Substitutions in a minibinder against a cystatin domain-containing protein

The target was a cystatin domain-containing protein from Lamiales.

Target sequence: MAFRKCPPPVFIILCLLVNQYSTASATTDGQNLLHFSRWRPIADLKDPKVLEISGFAVSEHNKLAKTNLKLQSVINGNMRVLGGRNYRLVISAVDGDVQNNYLALVYEKTWQHFKILTSFRKIATLA

Starting binder sequence: DIIKIIIILQMLKQIIAKIIRFLVKKYRRIRNEYDYDNHHHHHHHHHRHHVQDKLDEIYEMLSDALKLHRQLERLQKKYIIILLAQQ

Here is the predicted structure of the unmutated complex.
Amino acid sequence: MAFRKCPPPVFIILCLLVNQYSTASATTDGQNLLHFSRWRPIADLKDPKVLEISGFAVSEHNKLAKTNLKLQSVINGNMRVLGGRNYRLVISAVDGDVQNNYLALVYEKTWQHFKILTSFRKIATLA
Amino acid sequence: DIIKIIIILQMLKQIIAKIIRFLVKKYRRIRNEYDYDNHHHHHHHHHRHHVQDKLDEIYEMLSDALKLHRQLERLQKKYIIILLAQQ
Repeated sequence: MAFRKCPPPVFIILCLLVNQYSTASATTDGQNLLHFSRWRPIADLKDPKVLEISGFAVSEHNKLAKTNLKLQSVINGNMRVLGGRNYRLVISAVDGDVQNNYLALVYEKTWQHFKILTSFRKIATLA
Repeated sequence: DIIKIIIILQMLKQIIAKIIRFLVKKYRRIRNEYDYDNHHHHHHHHHRHHVQDKLDEIYEMLSDALKLHRQLERLQKKYIIILLAQQ
């Protein structure tokens, strides 16, 4: 351990320089991971993939809840890659003659042909 | 004692950086293992849902850790400015 004759502020500056590289690398890696995992608006809601996911959500909900909703349209949506593809869609569906809006969350791994409906609920924005 | 405060803040930033490294490494490991297992046609939906929940949890912890690190960095800069003004 070398003792410097310099004033205490110089010692602090040297310690900070040594430690700054360590924290900068970690925070950069963390920021990159968050950026790629962030929810992003779906640019084209008429993309066949989005229609496939929304149709799956309605079909799965109908099986689980014993309902007969019919998909009308996709109002908006977000997607993020976290593990697989995660879809958060606001959809319009009809129950008989009554139209309601629903929030659907679907998780997909395309290379396994695997999808699961993780949440499906009526939202109150139409009330 | 401004010098002691600056040193304590640097130590806290180092601890948070270590936590960030751990969380990034854990996220990558779980993601890689999950992708490998998927080539073996996993049939358990509850397992896949559980893995997704773990990755989401790590994401939120990482977001919080980065926010805290930024806050500590801003505070440390303020104290460094005060120290330099005393020169």

All structures and effects on binding were predicted by computer, not measured.

Design 1 carried Ala17Leu, in the binder's first helix, where alanine lay against target Thr23. Predicted affinity fell relative to the starting sequence, which remained the baseline. The complex could not be modelled reliably, so it was only an inference that leucine was too bulky for the space.

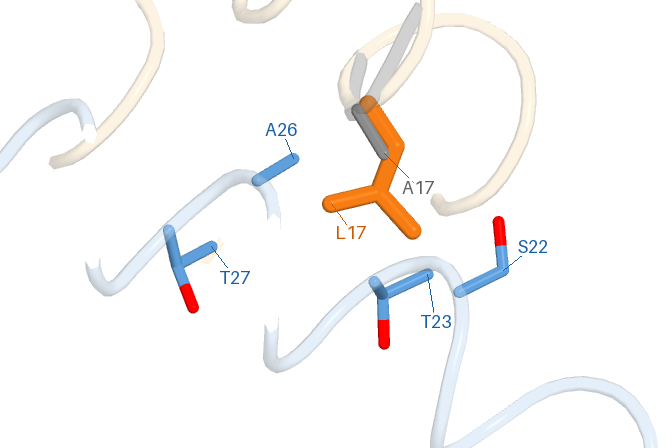
Ala17Leu overlaid on the earlier pose, with the old side chain gray, the new one orange, and target Ser22, Thr23, Ala26 and Thr27 blue. Throughout, dashed lines are the polar contacts of just the one model drawn; the text follows the consensus of the predictions, so the two can differ.

Design 2 introduced Gln14Met, replacing a first-helix glutamine that hydrogen-bonded to target Asn19 and Ser22. The predicted effect was neutral, and the baseline stood. Methionine only grazed target Asn19 and Thr23, while binder His39, Arg48 and His49 gained contacts elsewhere, which may have offset the lost hydrogen bonds.

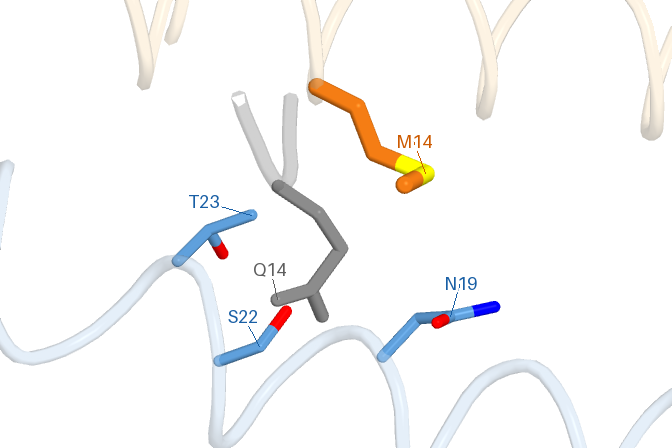
Gln14Met beside target Asn19, Ser22 and Thr23.

Design 3 combined Asp56Met and Leu66Asn in the second helix. Asp56 had formed a salt bridge with target Arg80 and touched Leu82, while Leu66 had rested on target Thr27, Gly30, Gln31 and Leu34. The predicted effect was negative, and neither was kept. No dependable binding geometry emerged. Losing the salt bridge or placing a polar amide in a packed site could each have been responsible.

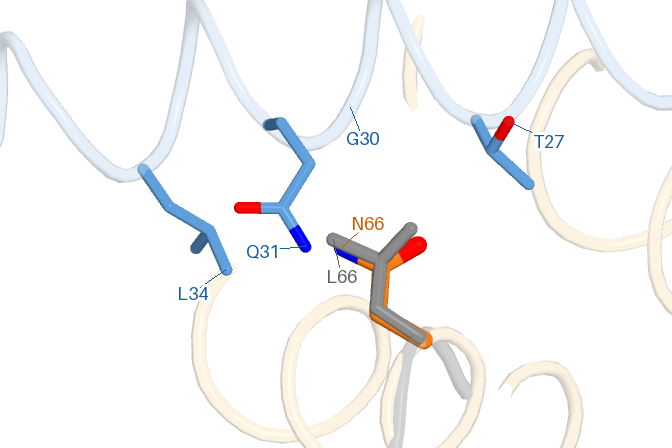
Leu66Asn overlaid on the earlier pose, near target Thr27, Gly30, Gln31 and Leu34.

Design 4 paired Tyr27Arg with Asp56Glu. Tyr27, in the first helix, had contacted target Leu33 and Leu82 and hydrogen-bonded to Ser37; Asp56 had paired with target Arg80. Predicted affinity fell, leaving the baseline in place. The binder's placement was uncertain. Arginine probably suited the two leucines less than an aromatic ring did, although the longer acid at position 56 could also have contributed.

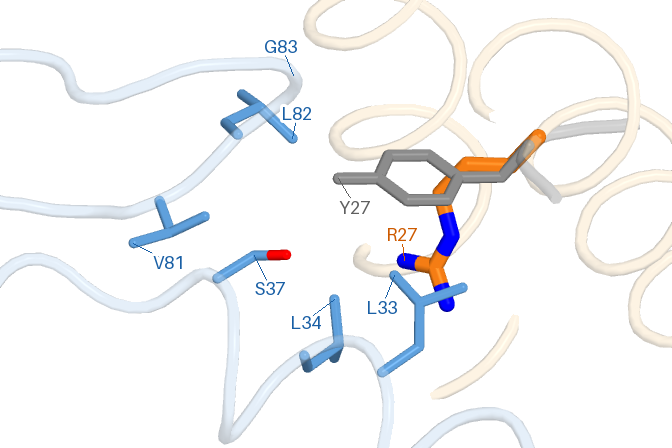
Tyr27Arg overlaid on the earlier pose, near target Leu33, Ser37 and Leu82.

Design 5 made the single substitution His69Phe, at a second-helix position touching target Thr27. Predicted affinity rose, and this became the baseline. Phenylalanine kept that contact and also reached target Thr23. The larger, nonpolar ring likely covered the methyl groups of these threonines, one helical turn apart, better than histidine had.

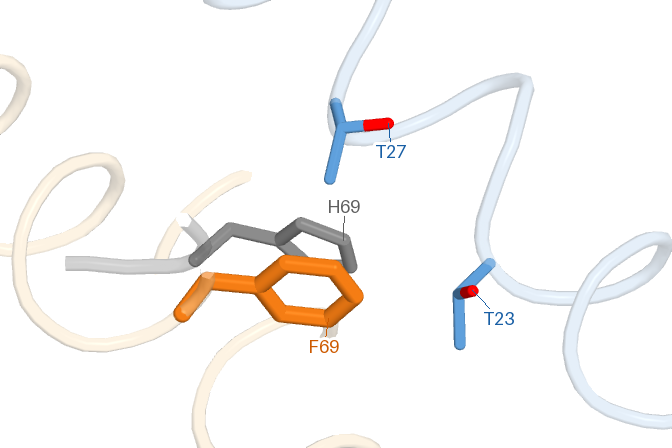
His69Phe with target Thr23 and Thr27.

Design 6 added Leu66Met and Glu73Asp, both in the second helix. In this baseline Leu66 met target Thr27, Gly30 and Leu34, and Glu73 just reached target Gln20. Predicted affinity was essentially unchanged, so the pair was dropped. Met66 kept leucine's partners and added target Gln31, Asp73 stayed peripheral, and binder His45 lost contact with target Leu117 and Thr118. Position 66 appeared to tolerate another hydrophobic side chain.

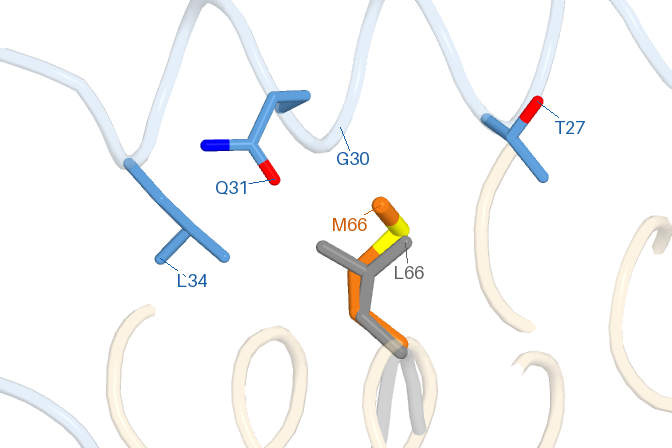
Leu66Met, with the old binder overlaid on the new pose, near target Thr27, Gly30, Gln31 and Leu34.

Design 7 carried Tyr34Leu in the first helix and Arg48Glu in the second. Both old residues had faced the target's strands, Tyr34 touching Tyr107 and Arg48 touching Ile116 and Thr118. The predicted effect was positive, and both entered the baseline. The binder shifted: its Leu34 met target Gly83 and made a backbone hydrogen bond to Trp111, while its Glu48 lay against target Phe114 and formed a salt bridge with Lys109. Binder Asp35 lost its own bridge to that lysine, but binder His45, His49 and Gln52 gained packing on the strands. The charge reversal may have helped seat the second helix, though neither substitution was tested alone.

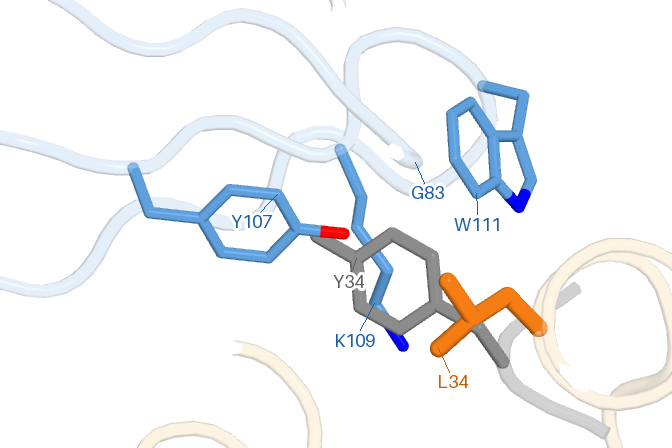
Tyr34Leu, with the old binder overlaid on the new pose, near target Gly83, Tyr107, Lys109 and Trp111.

Design 8 brought His49Ile and Asp56His into the second helix, where His49 had touched target Thr118 and Asp56 had formed its salt bridge with target Arg80. Predicted affinity rose, and both were carried forward. Ile49 settled against target Ile116, and His56 hydrogen-bonded to target Arg80 while contacting Leu82. Added nonpolar packing, with a polar link to the arginine preserved, plausibly explained the pair's gain.

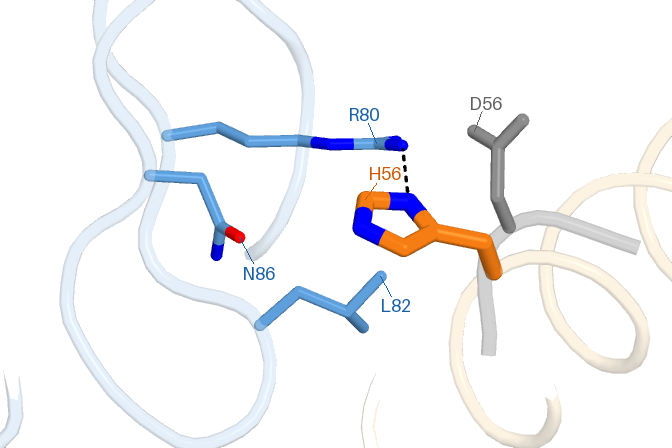
Asp56His beside target Arg80, Leu82 and Asn86.

Design 9 combined Tyr59Arg and Leu83Phe, also in the second helix. Tyr59 had covered target Leu34, Ser37 and Leu82 and hydrogen-bonded to the backbone of that Leu34; Leu83 had only brushed target Pro9 and Ile12. The predicted effect was strongly negative, and the baseline stood. Phe83 rested on target Pro9, but Arg59 lost the backbone bond and the Leu82 contact and sat near target Arg80. Lost packing and charge repulsion at position 59 seemed the likelier cause.

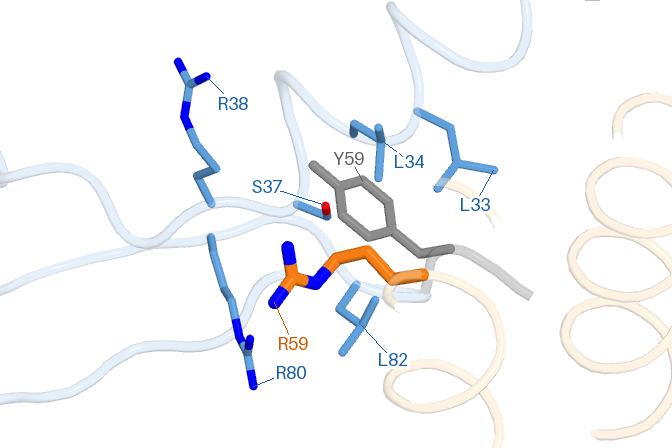
Tyr59Arg among target Leu34, Ser37, Arg38, Arg80 and Leu82.

Design 10 introduced Ile20Thr and His56Trp. Ile20, in the first helix, had lain on target Ala26, and His56 had engaged target Arg80 and Leu82. Predicted affinity fell sharply, and both were discarded. There was no trustworthy model of the new contacts. Tryptophan may have been too large, or threonine too small and polar.

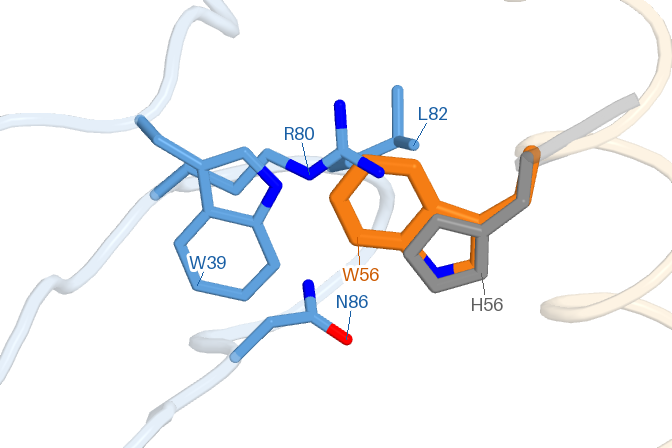
His56Trp overlaid on the earlier pose, near target Trp39, Arg80, Leu82 and Asn86.

Design 11 carried Ile20Tyr and Tyr59Lys, altering the binder's contact with target Ala26 and its ring over target Leu34, Ser37 and Leu82. A large negative effect was predicted, so the baseline was retained. The binder could not be placed with confidence. Crowding at position 20 and a positive charge near the target's arginines were both possible causes.

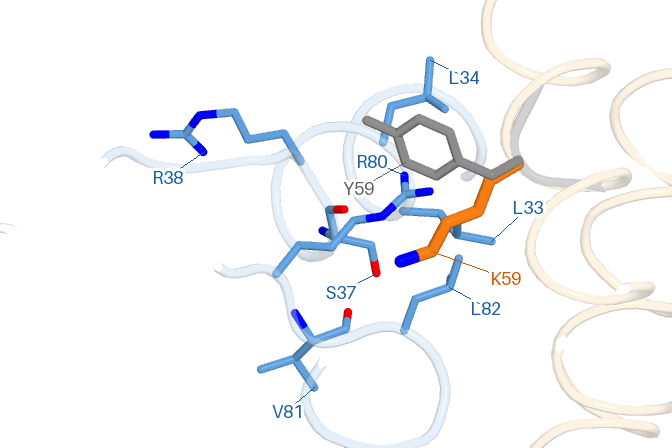
Tyr59Lys overlaid on the earlier pose, near target Leu34, Ser37, Arg38, Arg80 and Leu82.

Design 12 tested Tyr59Arg alone, again replacing the tyrosine that spanned target Leu34, Ser37 and Leu82. Predicted affinity fell steeply, and the substitution was rejected. Arg59 still touched target Leu34 and hydrogen-bonded to Ser37, but it left Leu82 and lay close to the like-charged Arg38. Binder His56 also lost its hold on target Arg80 and Leu82. This substitution was thus enough for a large loss, probably because a positively charged patch with exposed leucines suited a neutral ring better than another cation.

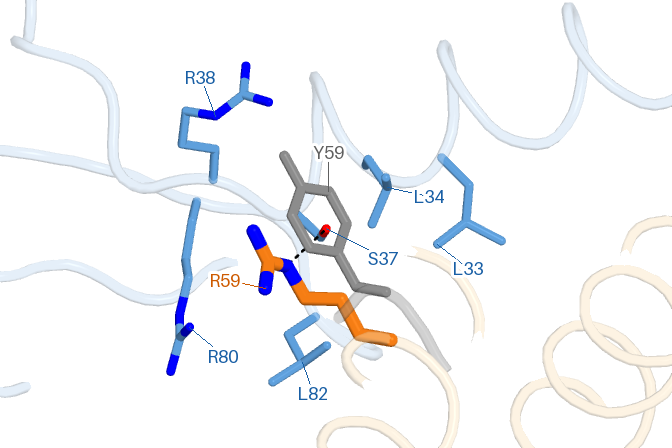
Tyr59Arg with target Leu33, Leu34, Ser37, Arg38, Arg80 and Leu82.

Design 13 changed two first-helix residues through Arg28Glu and Arg31Met. The arginines had made only glancing contact with target Asp29 and Gly83, respectively. The predicted effect was strongly negative, and neither change was kept. Met31 lay against target Gly83, Glu28 found no stable partner, and binder His43, Gln52 and Tyr59 each lost an interaction. Repulsion between Glu28 and target Asp29 was plausible, but the local contacts did not readily explain so large a drop.

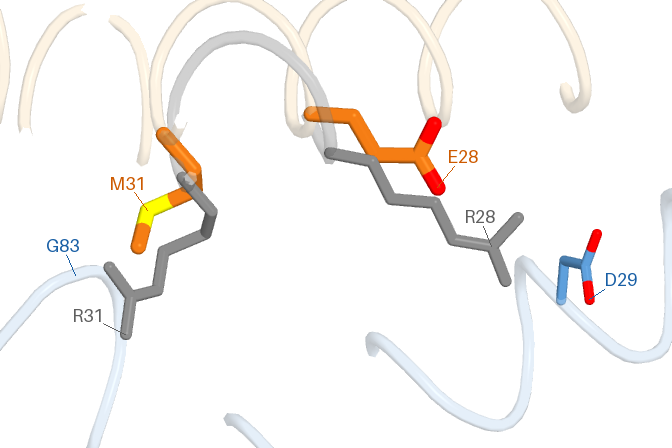
Arg31Met and Arg28Glu near target Gly83 and Asp29.

Design 14 paired Lys13Arg in the first helix with Gln52Glu in the second. Lys13 had skimmed target Gln20, while Gln52 had hydrogen-bonded to target Asn86, Tyr107 and the Leu82 backbone. Predicted affinity fell by a wide margin, and the baseline held. Arg13 remained marginal. Glu52 kept target Tyr107 and touched Gly83 but lost the other hydrogen bonds, and nearby packing on target Phe114 and Ile116 thinned. The cost of partly burying an unpaired charge was a likely, though not isolated, cause.

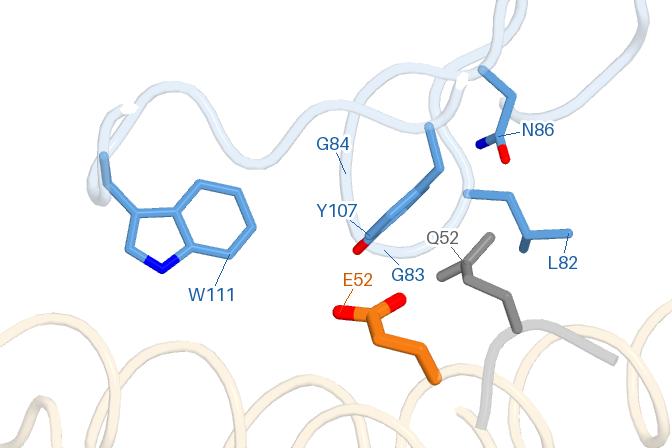
Gln52Glu beside target Leu82, Gly83, Asn86 and Tyr107.

Design 15 made Leu55Met, at a second-helix site resting on target Leu82. Predicted affinity stayed about level, and leucine was retained. Methionine kept the contact and extended to target Gly83, suggesting that either hydrophobic side chain could serve.

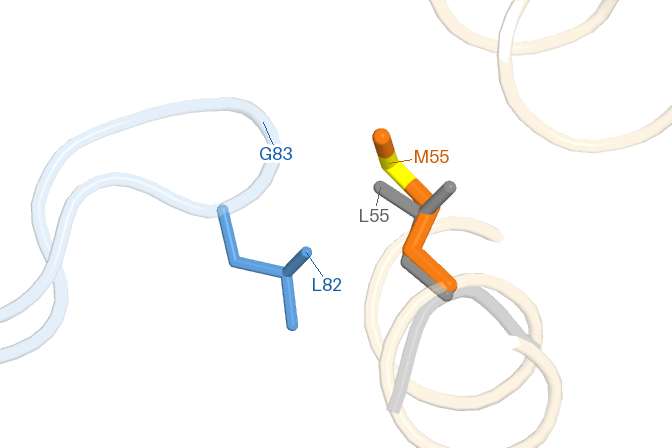
Leu55Met with target Leu82 and Gly83.

Design 16 combined Glu48Gln and Leu62Val in the second helix. Glu48 had bridged to target Lys109 and touched Phe114, and Leu62 had sat against target Gly30, Leu33 and Leu34. The predicted effect was negative, so the pair was set aside. Gln48 made a hydrogen bond in place of the salt bridge and left target Phe114, while Val62 no longer reached target Leu33. Either change, or the accompanying loss of packing by binder Ile20, His43 and His45, could have contributed.

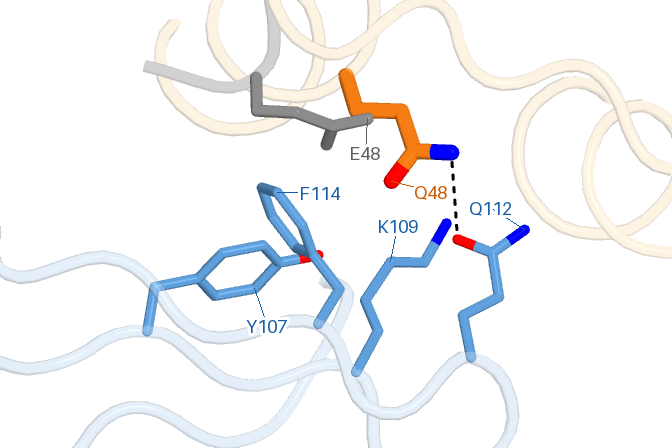
Glu48Gln near target Tyr107, Lys109, Gln112 and Phe114.

Design 17 introduced His43Met and Arg70Lys. His43, in the binder's connecting loop, had contacted target Gln112 and Phe114, and Arg70, in the second helix, had grazed target Thr27. No appreciable change in affinity was predicted, and the baseline stayed. Met43 had no persistent partner, Lys70 brushed target Gln31, and binder Gln76 gained a hydrogen bond to target Gln20. The loop contacts appeared dispensable.

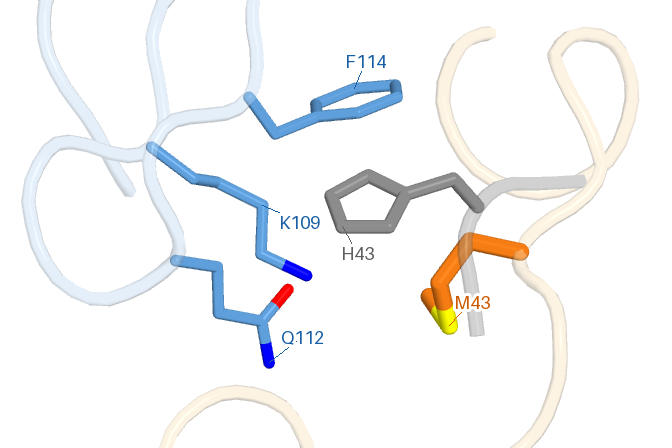
His43Met near target Lys109, Gln112 and Phe114.

Design 18 carried Gln52Ile and Leu62Val. Gln52 had hydrogen-bonded to target Leu82, Asn86 and Tyr107, and Leu62 had touched target Gly30, Leu33 and Leu34. Predicted affinity rose, making this the baseline. Ile52 lay against target Tyr107 and Thr118, and Val62 kept leucine's partners. Binder Ile49 and His56 gained contacts with target Thr118 and Trp39, respectively, although Glu48 lost its salt bridge and Ile20 and His43 lost packing. Nonpolar contact at position 52 may have outweighed glutamine's hydrogen bonds, but neither substitution was isolated.

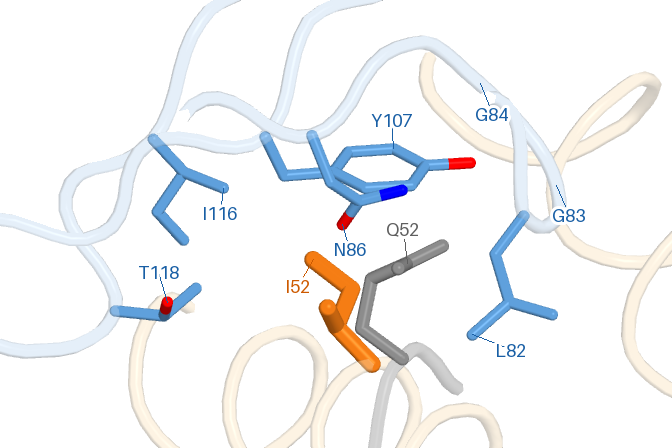
Gln52Ile among target Leu82, Asn86, Tyr107, Ile116 and Thr118.

Design 18 was the best overall, with a confidently modelled interface and predicted affinity far above that of the start. It carried Tyr34Leu, Arg48Glu, His49Ile, Gln52Ile, Asp56His, Leu62Val and His69Phe.

Final binder sequence: DIIKIIIILQMLKQIIAKIIRFLVKKYRRIRNELDYDNHHHHHHHHHEIHVIDKLHEIYEMVSDALKLFRQLERLQKKYIIILLAQQ

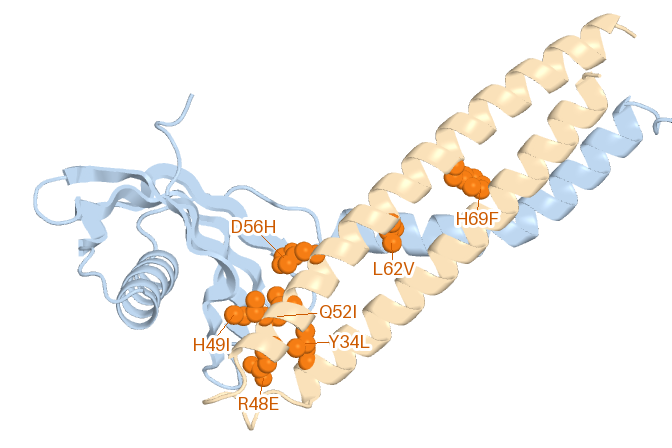
The final complex, with the target pale blue, the binder pale orange and side chains that differ from the start as orange spheres.

Overall, the predictions favored a largely hydrophobic face on the binder's second helix. Along the target's helical stretch from Thr23 to Leu34, that meant phenylalanine at binder position 69, leucine or methionine at 66 and an aliphatic residue at 62. Against target Tyr107, Ile116 and Thr118, the favored designs placed isoleucines at 49 and 52. Around target Arg80 and Leu82, they had leucine or methionine at 55, histidine at 56 and tyrosine at 59, with both rings combining packing and hydrogen bonding. Single substitutions gave the firmest support to Phe69, Tyr59 and the small Ala17. The first helix also retained Tyr27 against target Leu33 and Leu82, and Arg28, which ended in a salt bridge with target Asp29. Glu48 was carried forward, though its salt bridge was not essential.

The predictions disfavored a positive charge at binder position 59 and added bulk at 17. Less certainly, because they came in pairs, they also disfavored acids at 28 and 52, arginine at 27, tryptophan at 56, asparagine at 66, and threonine or tyrosine at 20.